The starting design is a nanobody against TusC, a sulfurtransferase complex subunit from an unclassified member of the Enterobacteriaceae.

Target sequence: MNKIAFIFSQAPYGNNSGQEGLDTIISISSFHEDIALFFIGDGIFQIIAKQKPEKILFPNYSISFSILNICNINDYFICSDSLKRLGLKNFDKKKYWTVPIKIIDSLFWKKKLNNYDKILHF

Starting nanobody: QVQLQESGGGLVQAGGSLRLSCAASGTTDLIVYMGWYRQAPGKERELVAGILYNGKTAYADSVKSRFTISRDNAKNTVYLQMNSLKPEDTAVYYCAAILRRDYNYLYWGQGTQVTVSS

Co-folded model of the target and the binder:
Amino acid sequence: MNKIAFIFSQAPYGNNSGQEGLDTIISISSFHEDIALFFIGDGIFQIIAKQKPEKILFPNYSISFSILNICNINDYFICSDSLKRLGLKNFDKKKYWTVPIKIIDSLFWKKKLNNYDKILHF
Amino acid sequence: QVQLQESGGGLVQAGGSLRLSCAASGTTDLIVYMGWYRQAPGKERELVAGILYNGKTAYADSVKSRFTISRDNAKNTVYLQMNSLKPEDTAVYYCAAILRRDYNYLYWGQGTQVTVSS
């Protein structure tokens, strides 16, 4: 089986990169078992949860990439250096993210990506 | 703006069946996700079942084997077949959808009441 990594480096604002990446993942998920998502730079904003149930009678926060759970996609990685640079180093709790993330530092980032047969950038 | 219209709710005795429908209108965008959620009085809204446009589904553990979600992509309509209903299933059932071009936002219907009596 081919292992496929999806790298998201752009924010969800002013472009279609998140939409195109999500659509591609859903389209191929029936044919590939080993998909992982990697978030670096501004791509980290693709999966930040709105923290605000206080306005609240109904859920009103983003759930976009969380639907990939239906496709059994469980590997979501965030670059720790990007978190520090964006001032988000304290965002280590599940409640901050729409998906179950794992934070990896730059020393292991390249090693982790080397495990994948194909890398797609969005 | 997309509009979601639920139908098929009502009163049913325990052990009975109902089929809910939700039709989406007001958009030409691909609807990547449709789901059913429910909220009983005094409780938080919870996922019941969801379906992606490629046919993949997920269910809450409490409804597995009793409920079946399906969708008709040509009609932009999602269905929830509810069998072996229990009083615990009593709730307002809401349809929800995610559009491809607005993938960070969950659109909601207005809800339909399901009441399961003993």

Residues are numbered sequentially along each chain, without an antibody numbering scheme. The nanobody sits on a largely helical surface. Its CDR1 and CDR2 loops cover target I26, I67 and I70, CDR3 reaches target Q19, D23 and I63, and the framework leans on target F58 and P59.

All structures and outcomes here are computational predictions of the interface, with nothing measured. Each step mutates the nanobody and compares it with the incumbent, the best design so far.

## Step 1: Y103N

Problem: What does Y103N do in CDR3?

Solution: The modelled interaction gets weaker. Binder Y103 lies against target G18, Q19, L22, S64 and F65 and hydrogen-bonds to Q46. The variant cannot be placed reliably, but asparagine probably lacks the reach and surface to replace the ring.

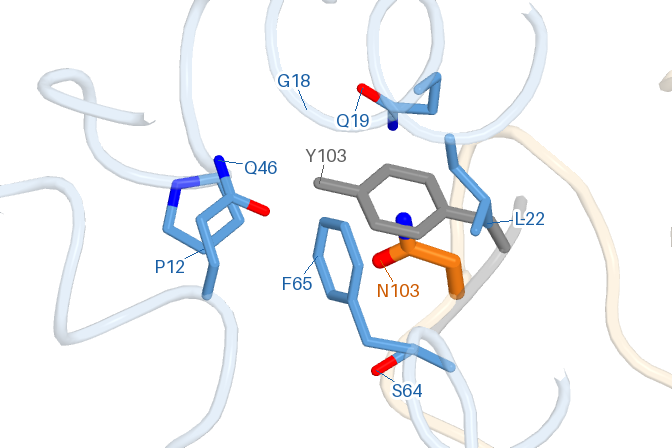
Y103N near target Q19, L22, Q46 and F65, with the old side chain gray, the new one orange and target residues blue. The close-ups each come from a single predicted structure, whose polar contacts are dashed; the text counts only contacts that most of the models share.

## Step 2: Y53F

Problem: How does Y53F, in CDR2, fare?

Solution: It weakens the modelled interaction. Binder Y53 rests on target I26 and hydrogen-bonds to D23 and S27. The new pose is uncertain, but phenylalanine lacks only the hydroxyl, suggesting that this polar group matters in the starting arrangement.

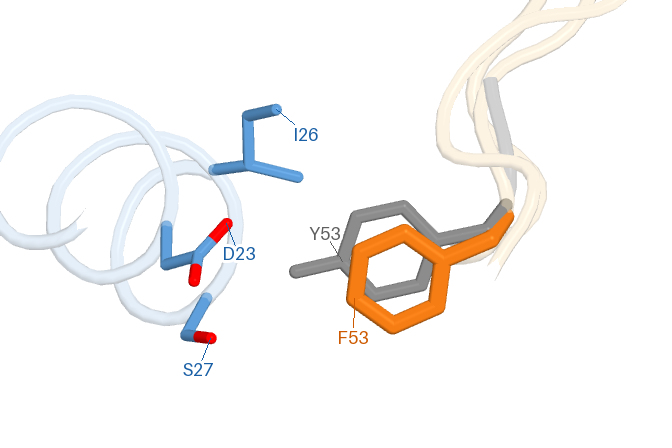
Y53F beside target D23, I26 and S27.

## Step 3: L30M, L52F, N54G

Problem: What follows from L30M in CDR1 with L52F and N54G in CDR2?

Solution: The modelled interaction gets much weaker, and no dependable pose emerges. In the incumbent, L30 grazes target D23, L52 meets I67 and I70, and N54 hydrogen-bonds to S29 and the I26 backbone. Phenylalanine may crowd the isoleucines and glycine has no side chain to bond with, but these effects cannot be separated.

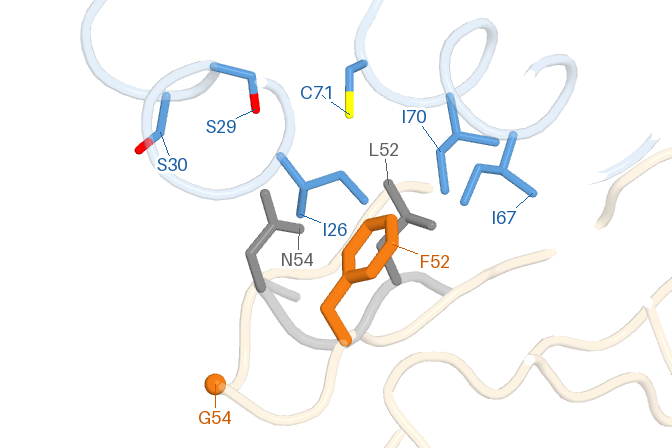
L52F and N54G with target I26, S29, I67 and I70.

## Step 4: Y103E, L106N

Problem: What happens to the interface with Y103E and L106N in CDR3?

Solution: The predicted interaction is weaker, with placement unresolved. Binder Y103 covers target L22 and F65, and L106 touches I63. Both replacements offer polar groups to hydrophobic partners, a plausible mismatch.

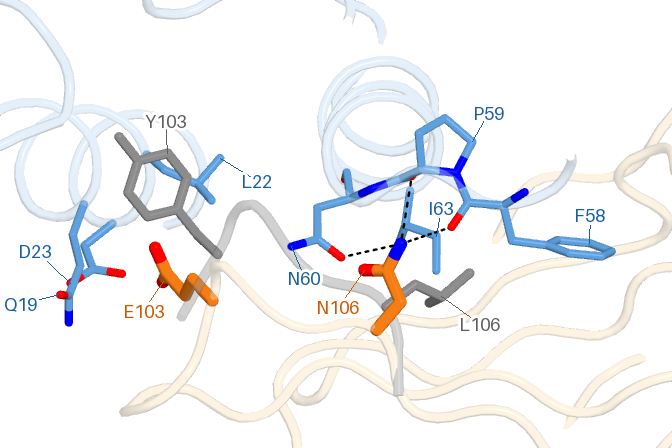
Y103E and L106N near target Q19, L22 and I63.

## Step 5: T57S, L106W

Problem: How do T57S in CDR2 and L106W in CDR3 compare with the incumbent?

Solution: The modelled interaction gets stronger, and both mutations are carried forward. Binder position 57 only brushes target I70, before and after. W106 exchanges leucine's contact with target I63 for S64 and I67, hydrogen-bonding to S64. Tryptophan's broad ring and polar NH suit this mixed surface, making it the likelier contributor, though it is not tested alone.

The pose also shifts. Binder I98 reaches target I67, and Y103 gains hydrogen bonds to Q19 and D23. Meanwhile binder R45 leaves target F58, L52 leaves I67, and Y53 loses its bond to S27.

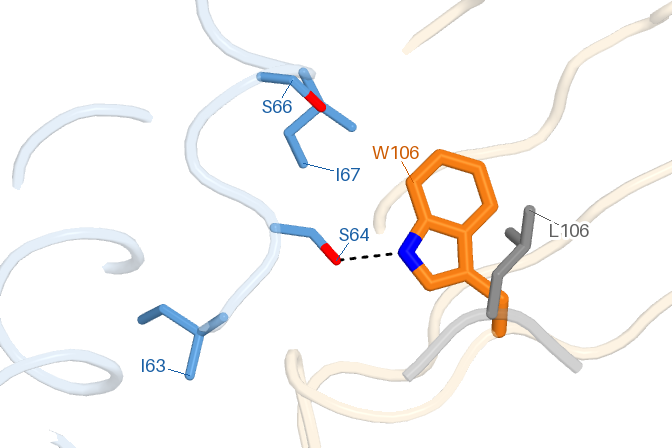
L106W beside target I63, S64 and I67.

## Step 6: D102N, N104E

Problem: What comes of D102N and N104E in CDR3?

Solution: Together they make the modelled interaction weaker. Binder position 102 stays at the fringe of target Q19, while 104 moves from target I63 to Y61. A backbone hydrogen bond to Q19 is gained by binder R100 and lost by Y103. These trades do not clearly explain the decline.

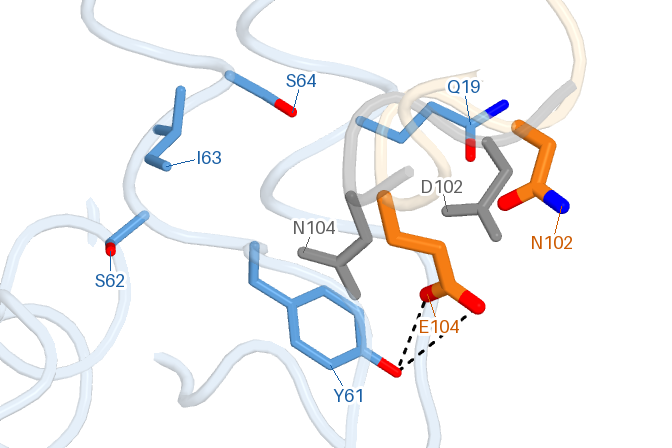
D102N and N104E near target Q19, Y61 and I63.

## Step 7: N54F

Problem: What is the effect of N54F in CDR2?

Solution: A stronger modelled interaction makes this the incumbent. By now binder N54 only skims target I26, S29 and S30, so there is little to give up. F54 settles against S30, probably supplying more contact surface. Binder V32 picks up target I26 as Y53 loosens from it, and K56 gains I70.

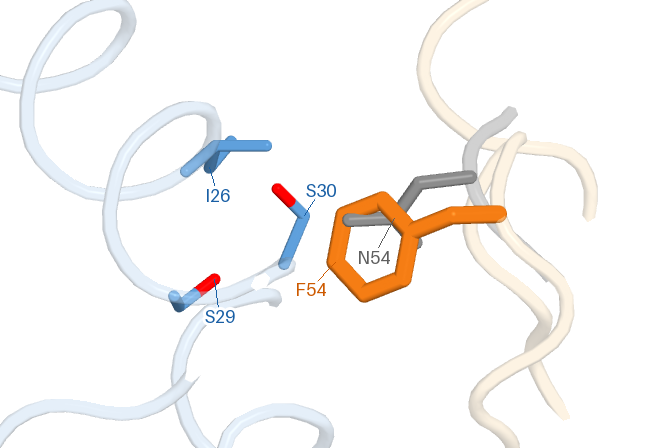
N54F beside target I26, S29 and S30.

## Step 8: Y33R, Y53N, I98A

Problem: How does the design respond to Y33R, Y53N and I98A, one in each CDR?

Solution: The predicted interaction becomes far weaker and the pose unreliable. Binder Y33 covers target I67 and I70, I98 adds to the cover on I67, and Y53 is only lightly engaged. A charge at 33 and a smaller side chain at 98 plausibly spoil this hydrophobic patch, though no mutation is isolated.

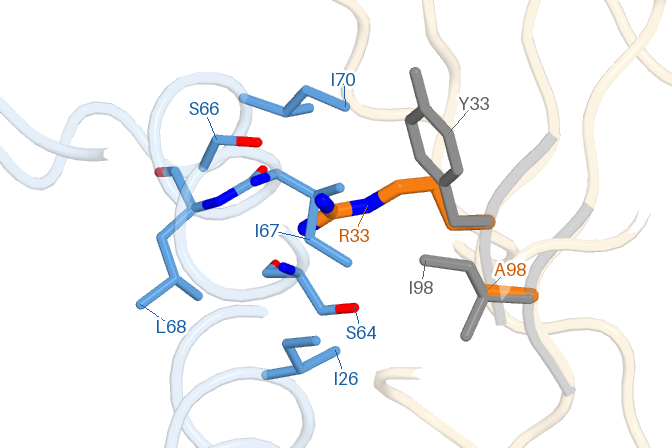
Y33R and I98A, overlaid on the earlier design's pose, near target I67 and I70.

## Step 9: A58Y, W106Y

Problem: What do A58Y near CDR2 and W106Y in CDR3 change?

Solution: The modelled interaction weakens sharply, leaving no trustworthy placement. Binder A58 sits against target I70, where tyrosine may not fit. W106 spans target I63, S64 and I67, and a smaller ring may not reproduce that coverage or the S64 hydrogen bond. Either could be responsible.

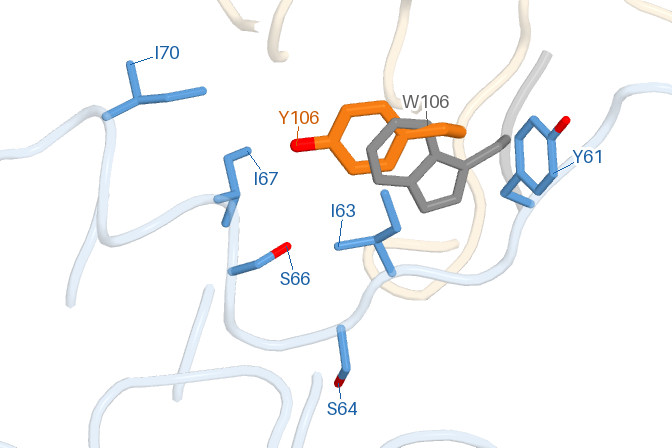
W106Y near target I63, S64 and I67.

## Step 10: F54R, N104Q

Problem: Where do F54R in CDR2 and N104Q in CDR3 leave the design?

Solution: Its modelled interaction is much weaker and its position uncertain. In the incumbent, F54 contacts target S30 and N104 contacts Q19. Trading a flat ring for a flexible, charged chain is the more drastic change, but the longer glutamine may also matter.

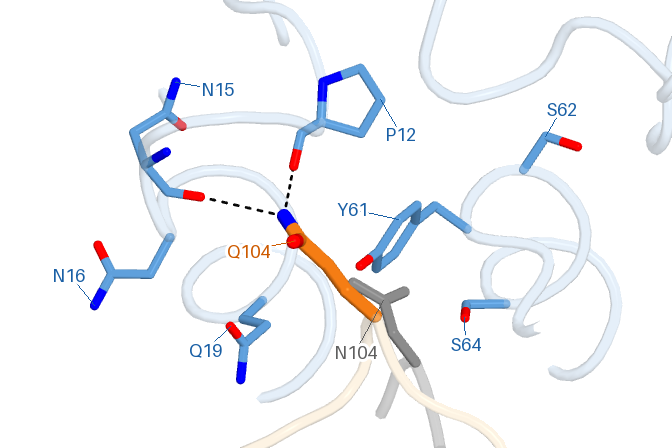
N104Q near target Q19, Y61 and S64.

## Step 11: I98L

Problem: What difference does I98L make in CDR3?

Solution: The modelled interaction is essentially unchanged, so the incumbent stays. Both side chains rest against target I67, which apparently accepts either branching pattern in a hydrophobic partner of this size.

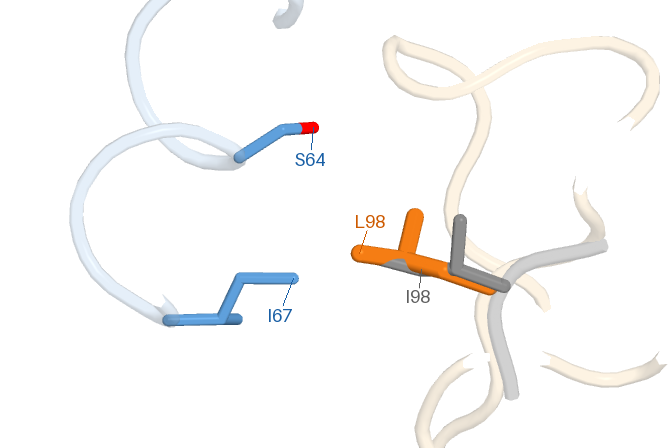
I98L beside target S64 and I67.

## Step 12: Y33D

Problem: How does Y33D play out in CDR1?

Solution: This single mutation greatly weakens the modelled interaction. Binder Y33 lies across target I67 and I70. The variant has no settled pose, but a short, charged aspartate probably cannot cover these isoleucines, which offer it no polar partner.

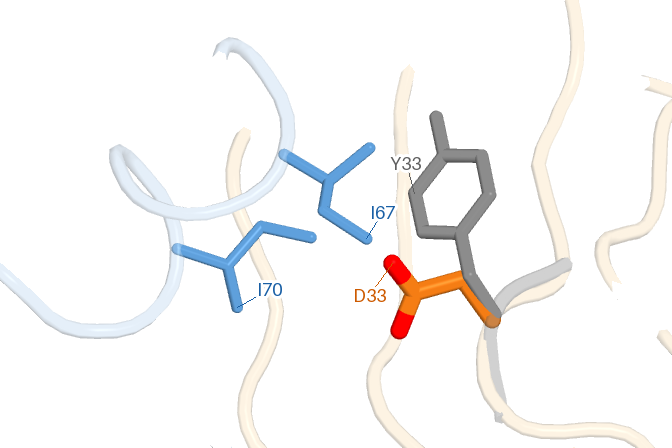
Y33D, overlaid on the earlier design's pose, beside target I67 and I70.

## Step 13: R101W, Y103E

Problem: What results from R101W and Y103E in CDR3?

Solution: The predicted interaction gets far weaker, without a credible pose. Binder R101 hardly reaches target Q19, whereas Y103 contacts Q19, L22, D23 and I26 and hydrogen-bonds to D23. Glutamate would remove the ring and put like charges together near D23, although tryptophan's bulk may contribute too.

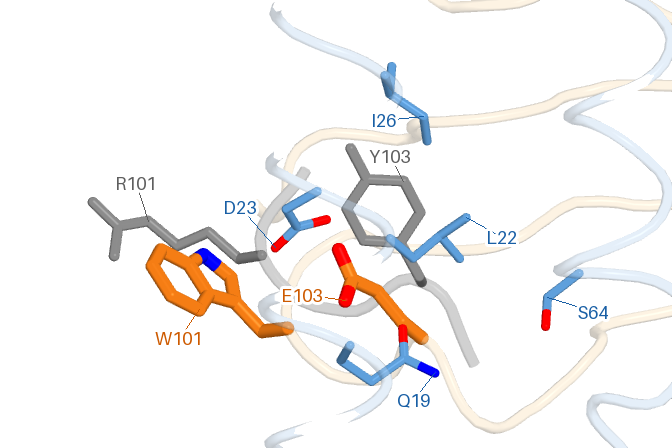
R101W and Y103E with target Q19, L22, D23 and I26.

## Step 14: I31P, N104E

Problem: How do I31P in CDR1 and N104E in CDR3 work together?

Solution: The modelled interaction comes out weaker. Binder position 31 has no lasting target contact in either form. E104 hydrogen-bonds to target Q19 and Y61, and binder R101 gains a salt bridge to D23, but W106 loses I63. That loss, or proline constraining CDR1, may outweigh the new bonds.

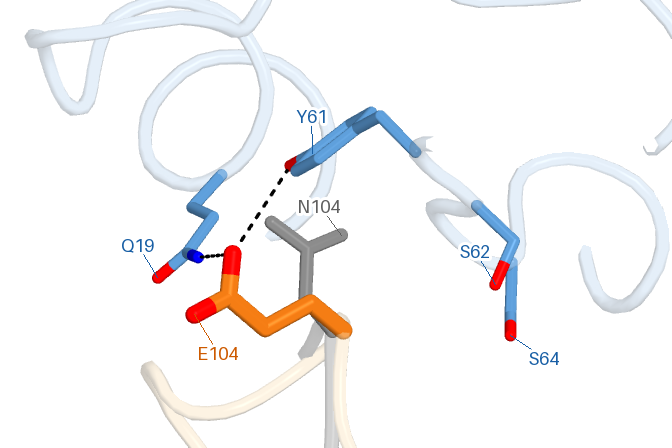
N104E near target Q19 and Y61.

## Step 15: F54H, K56I, R101T

Problem: What is the outcome of F54H and K56I in CDR2 with R101T in CDR3?

Solution: They weaken the modelled interaction. Binder H54 keeps target S30 and hydrogen-bonds to S29 and the I26 backbone. I56 keeps target I70 but exchanges C71 for S29 and S30, and T101 makes a backbone bond to Q19. However, binder I98 and W106 both leave target I67, and W106 loses its S64 bond. The added polar contacts seem not to repay these losses.

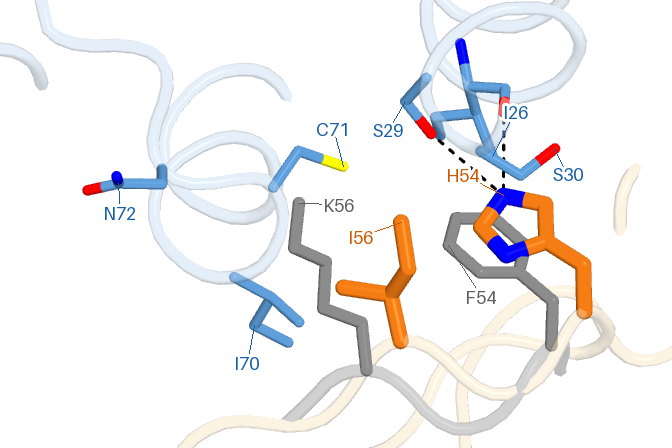
F54H and K56I near target I26, S29, S30 and I70.

## Step 16: I98L, R101G, N104E

Problem: What do I98L, R101G and N104E do to CDR3's fit?

Solution: The modelled interaction strengthens, and all are carried forward. Binder L98 keeps target I67, G101 lies lightly by Q19 and D23, and E104 moves from Q19 to N60 and Y61. Binder F54 also gains target S29. I98L is neutral alone and N104E appears in weaker variants, so glycine may help by letting the loop adjust. Only the combination is shown to improve the prediction.

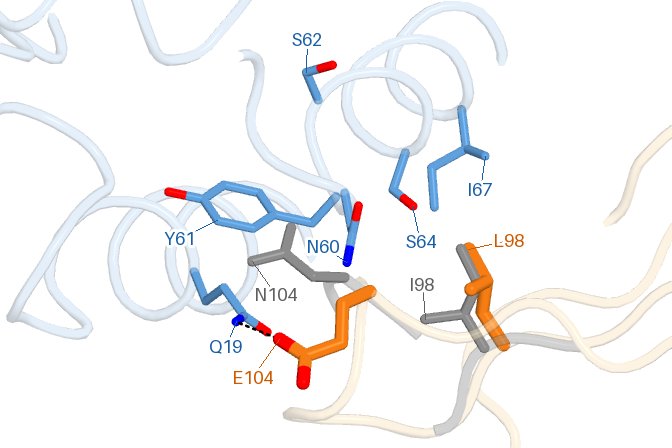
I98L and N104E with target N60, Y61 and I67.

## Step 17: F54Y, R100P, W106D

Problem: How does the nanobody take F54Y in CDR2 with R100P and W106D in CDR3?

Solution: Its modelled interaction is much weaker, and its placement is in doubt. In the incumbent, F54 meets target S29 and S30, R100 meets D23, and W106 covers I63, S64 and I67. Aspartate is a poor match for isoleucines, and proline removes a positive charge beside D23. The added hydroxyl at 54 cannot be judged separately.

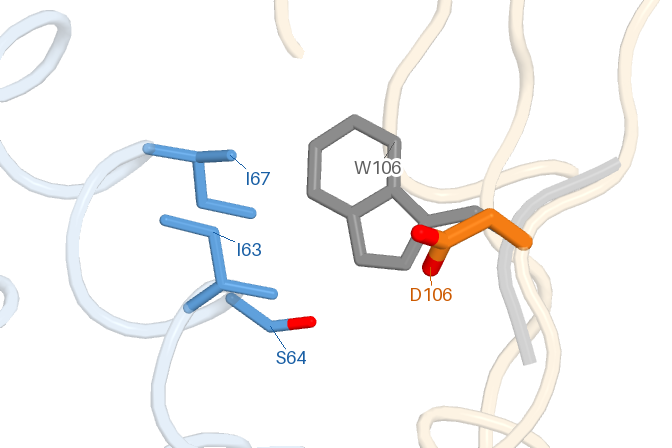
W106D, overlaid on the earlier design's pose, near target I63, S64 and I67.

## Step 18: F54H

Problem: What does F54H do on its own?

Solution: The modelled interaction gets weaker. Binder H54 retains target S30 and again hydrogen-bonds to S29 and the I26 backbone. Binder K56 gains a bond to the S29 backbone, while E104 slides from target N60 to P59. Perhaps the new bonds merely replace bonds to water, leaving the larger, nonpolar phenylalanine ring ahead.

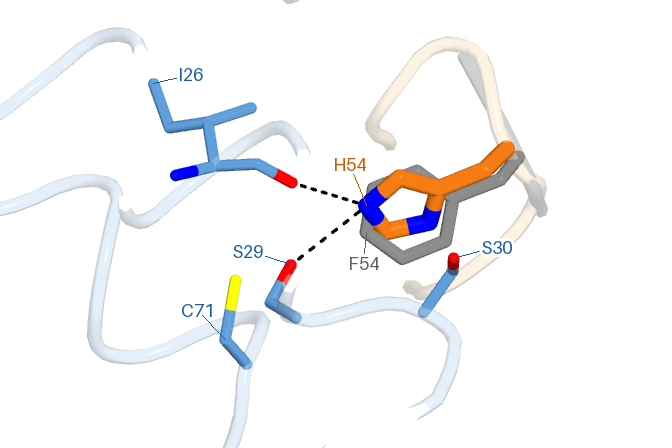
F54H beside target I26, S29 and S30.

## Step 19: F54R, R100H

Problem: What happens with F54R in CDR2 and R100H in CDR3?

Solution: The predicted interaction ends up far weaker. Binder R54 keeps no stable target contact where phenylalanine covers S29 and S30. H100 stays against target D23 and hydrogen-bonds to it, while E104 loses N60. The vacated site at 54 is the likelier cause, though the mutations are not separated.

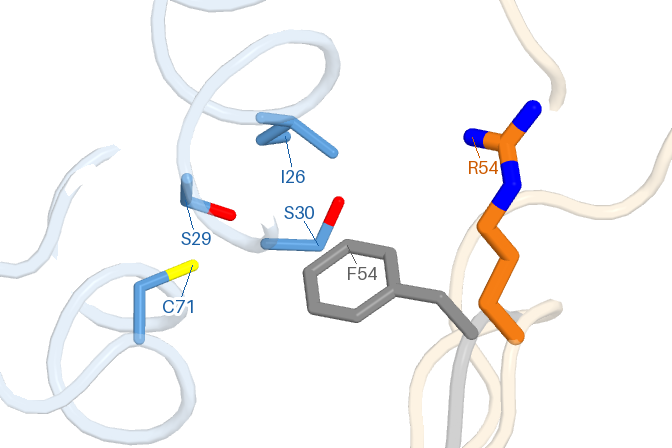
F54R near target S29 and S30.

## The resulting design

The best design overall comes from step 16 and carries N54F, T57S, I98L, R101G, N104E and L106W. Its modelled interaction is far stronger than the starting design's, and its interface is predicted with confidence.

Final nanobody: QVQLQESGGGLVQAGGSLRLSCAASGTTDLIVYMGWYRQAPGKERELVAGILYFGKSAYADSVKSRFTISRDNAKNTVYLQMNSLKPEDTAVYYCAALLRGDYEYWYWGQGTQVTVSS

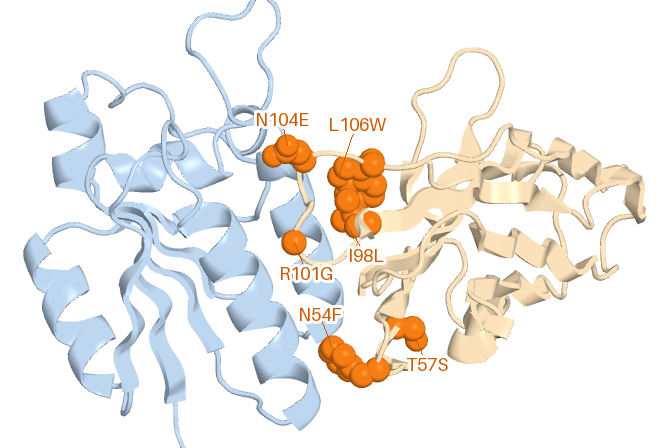
The whole final complex, with the target pale blue, the binder pale orange and side chains that differ from the start as orange spheres.

## What this target wants

The predictions favor hydrophobic cover over target I63, I67 and I70. Binder Y33 and W106 provide broad rings, supported by L52, a small A58, and either leucine or isoleucine at 98. W106 also hydrogen-bonds to target S64.

On the other helix, they favor tyrosine at binder 103, which lies against target L22 and I26 and hydrogen-bonds to D23, with R100 also beside D23. At binder 54, against target S29 and S30, phenylalanine does better than asparagine or histidine. Glutamate at 104, by target N60 and Y61, appears in a stronger prediction only alongside L98 and G101.

The predictions argue against charged or small polar replacements for the rings at binder 33, 54, 103 and 106, although some of that evidence comes from combined mutations. Removing the Y53 hydroxyl is also unfavorable in the starting pose. Added hydrogen bonds repeatedly accompany weaker modelled interactions here, so the predictions favor preserving the aromatic and hydrophobic contacts first.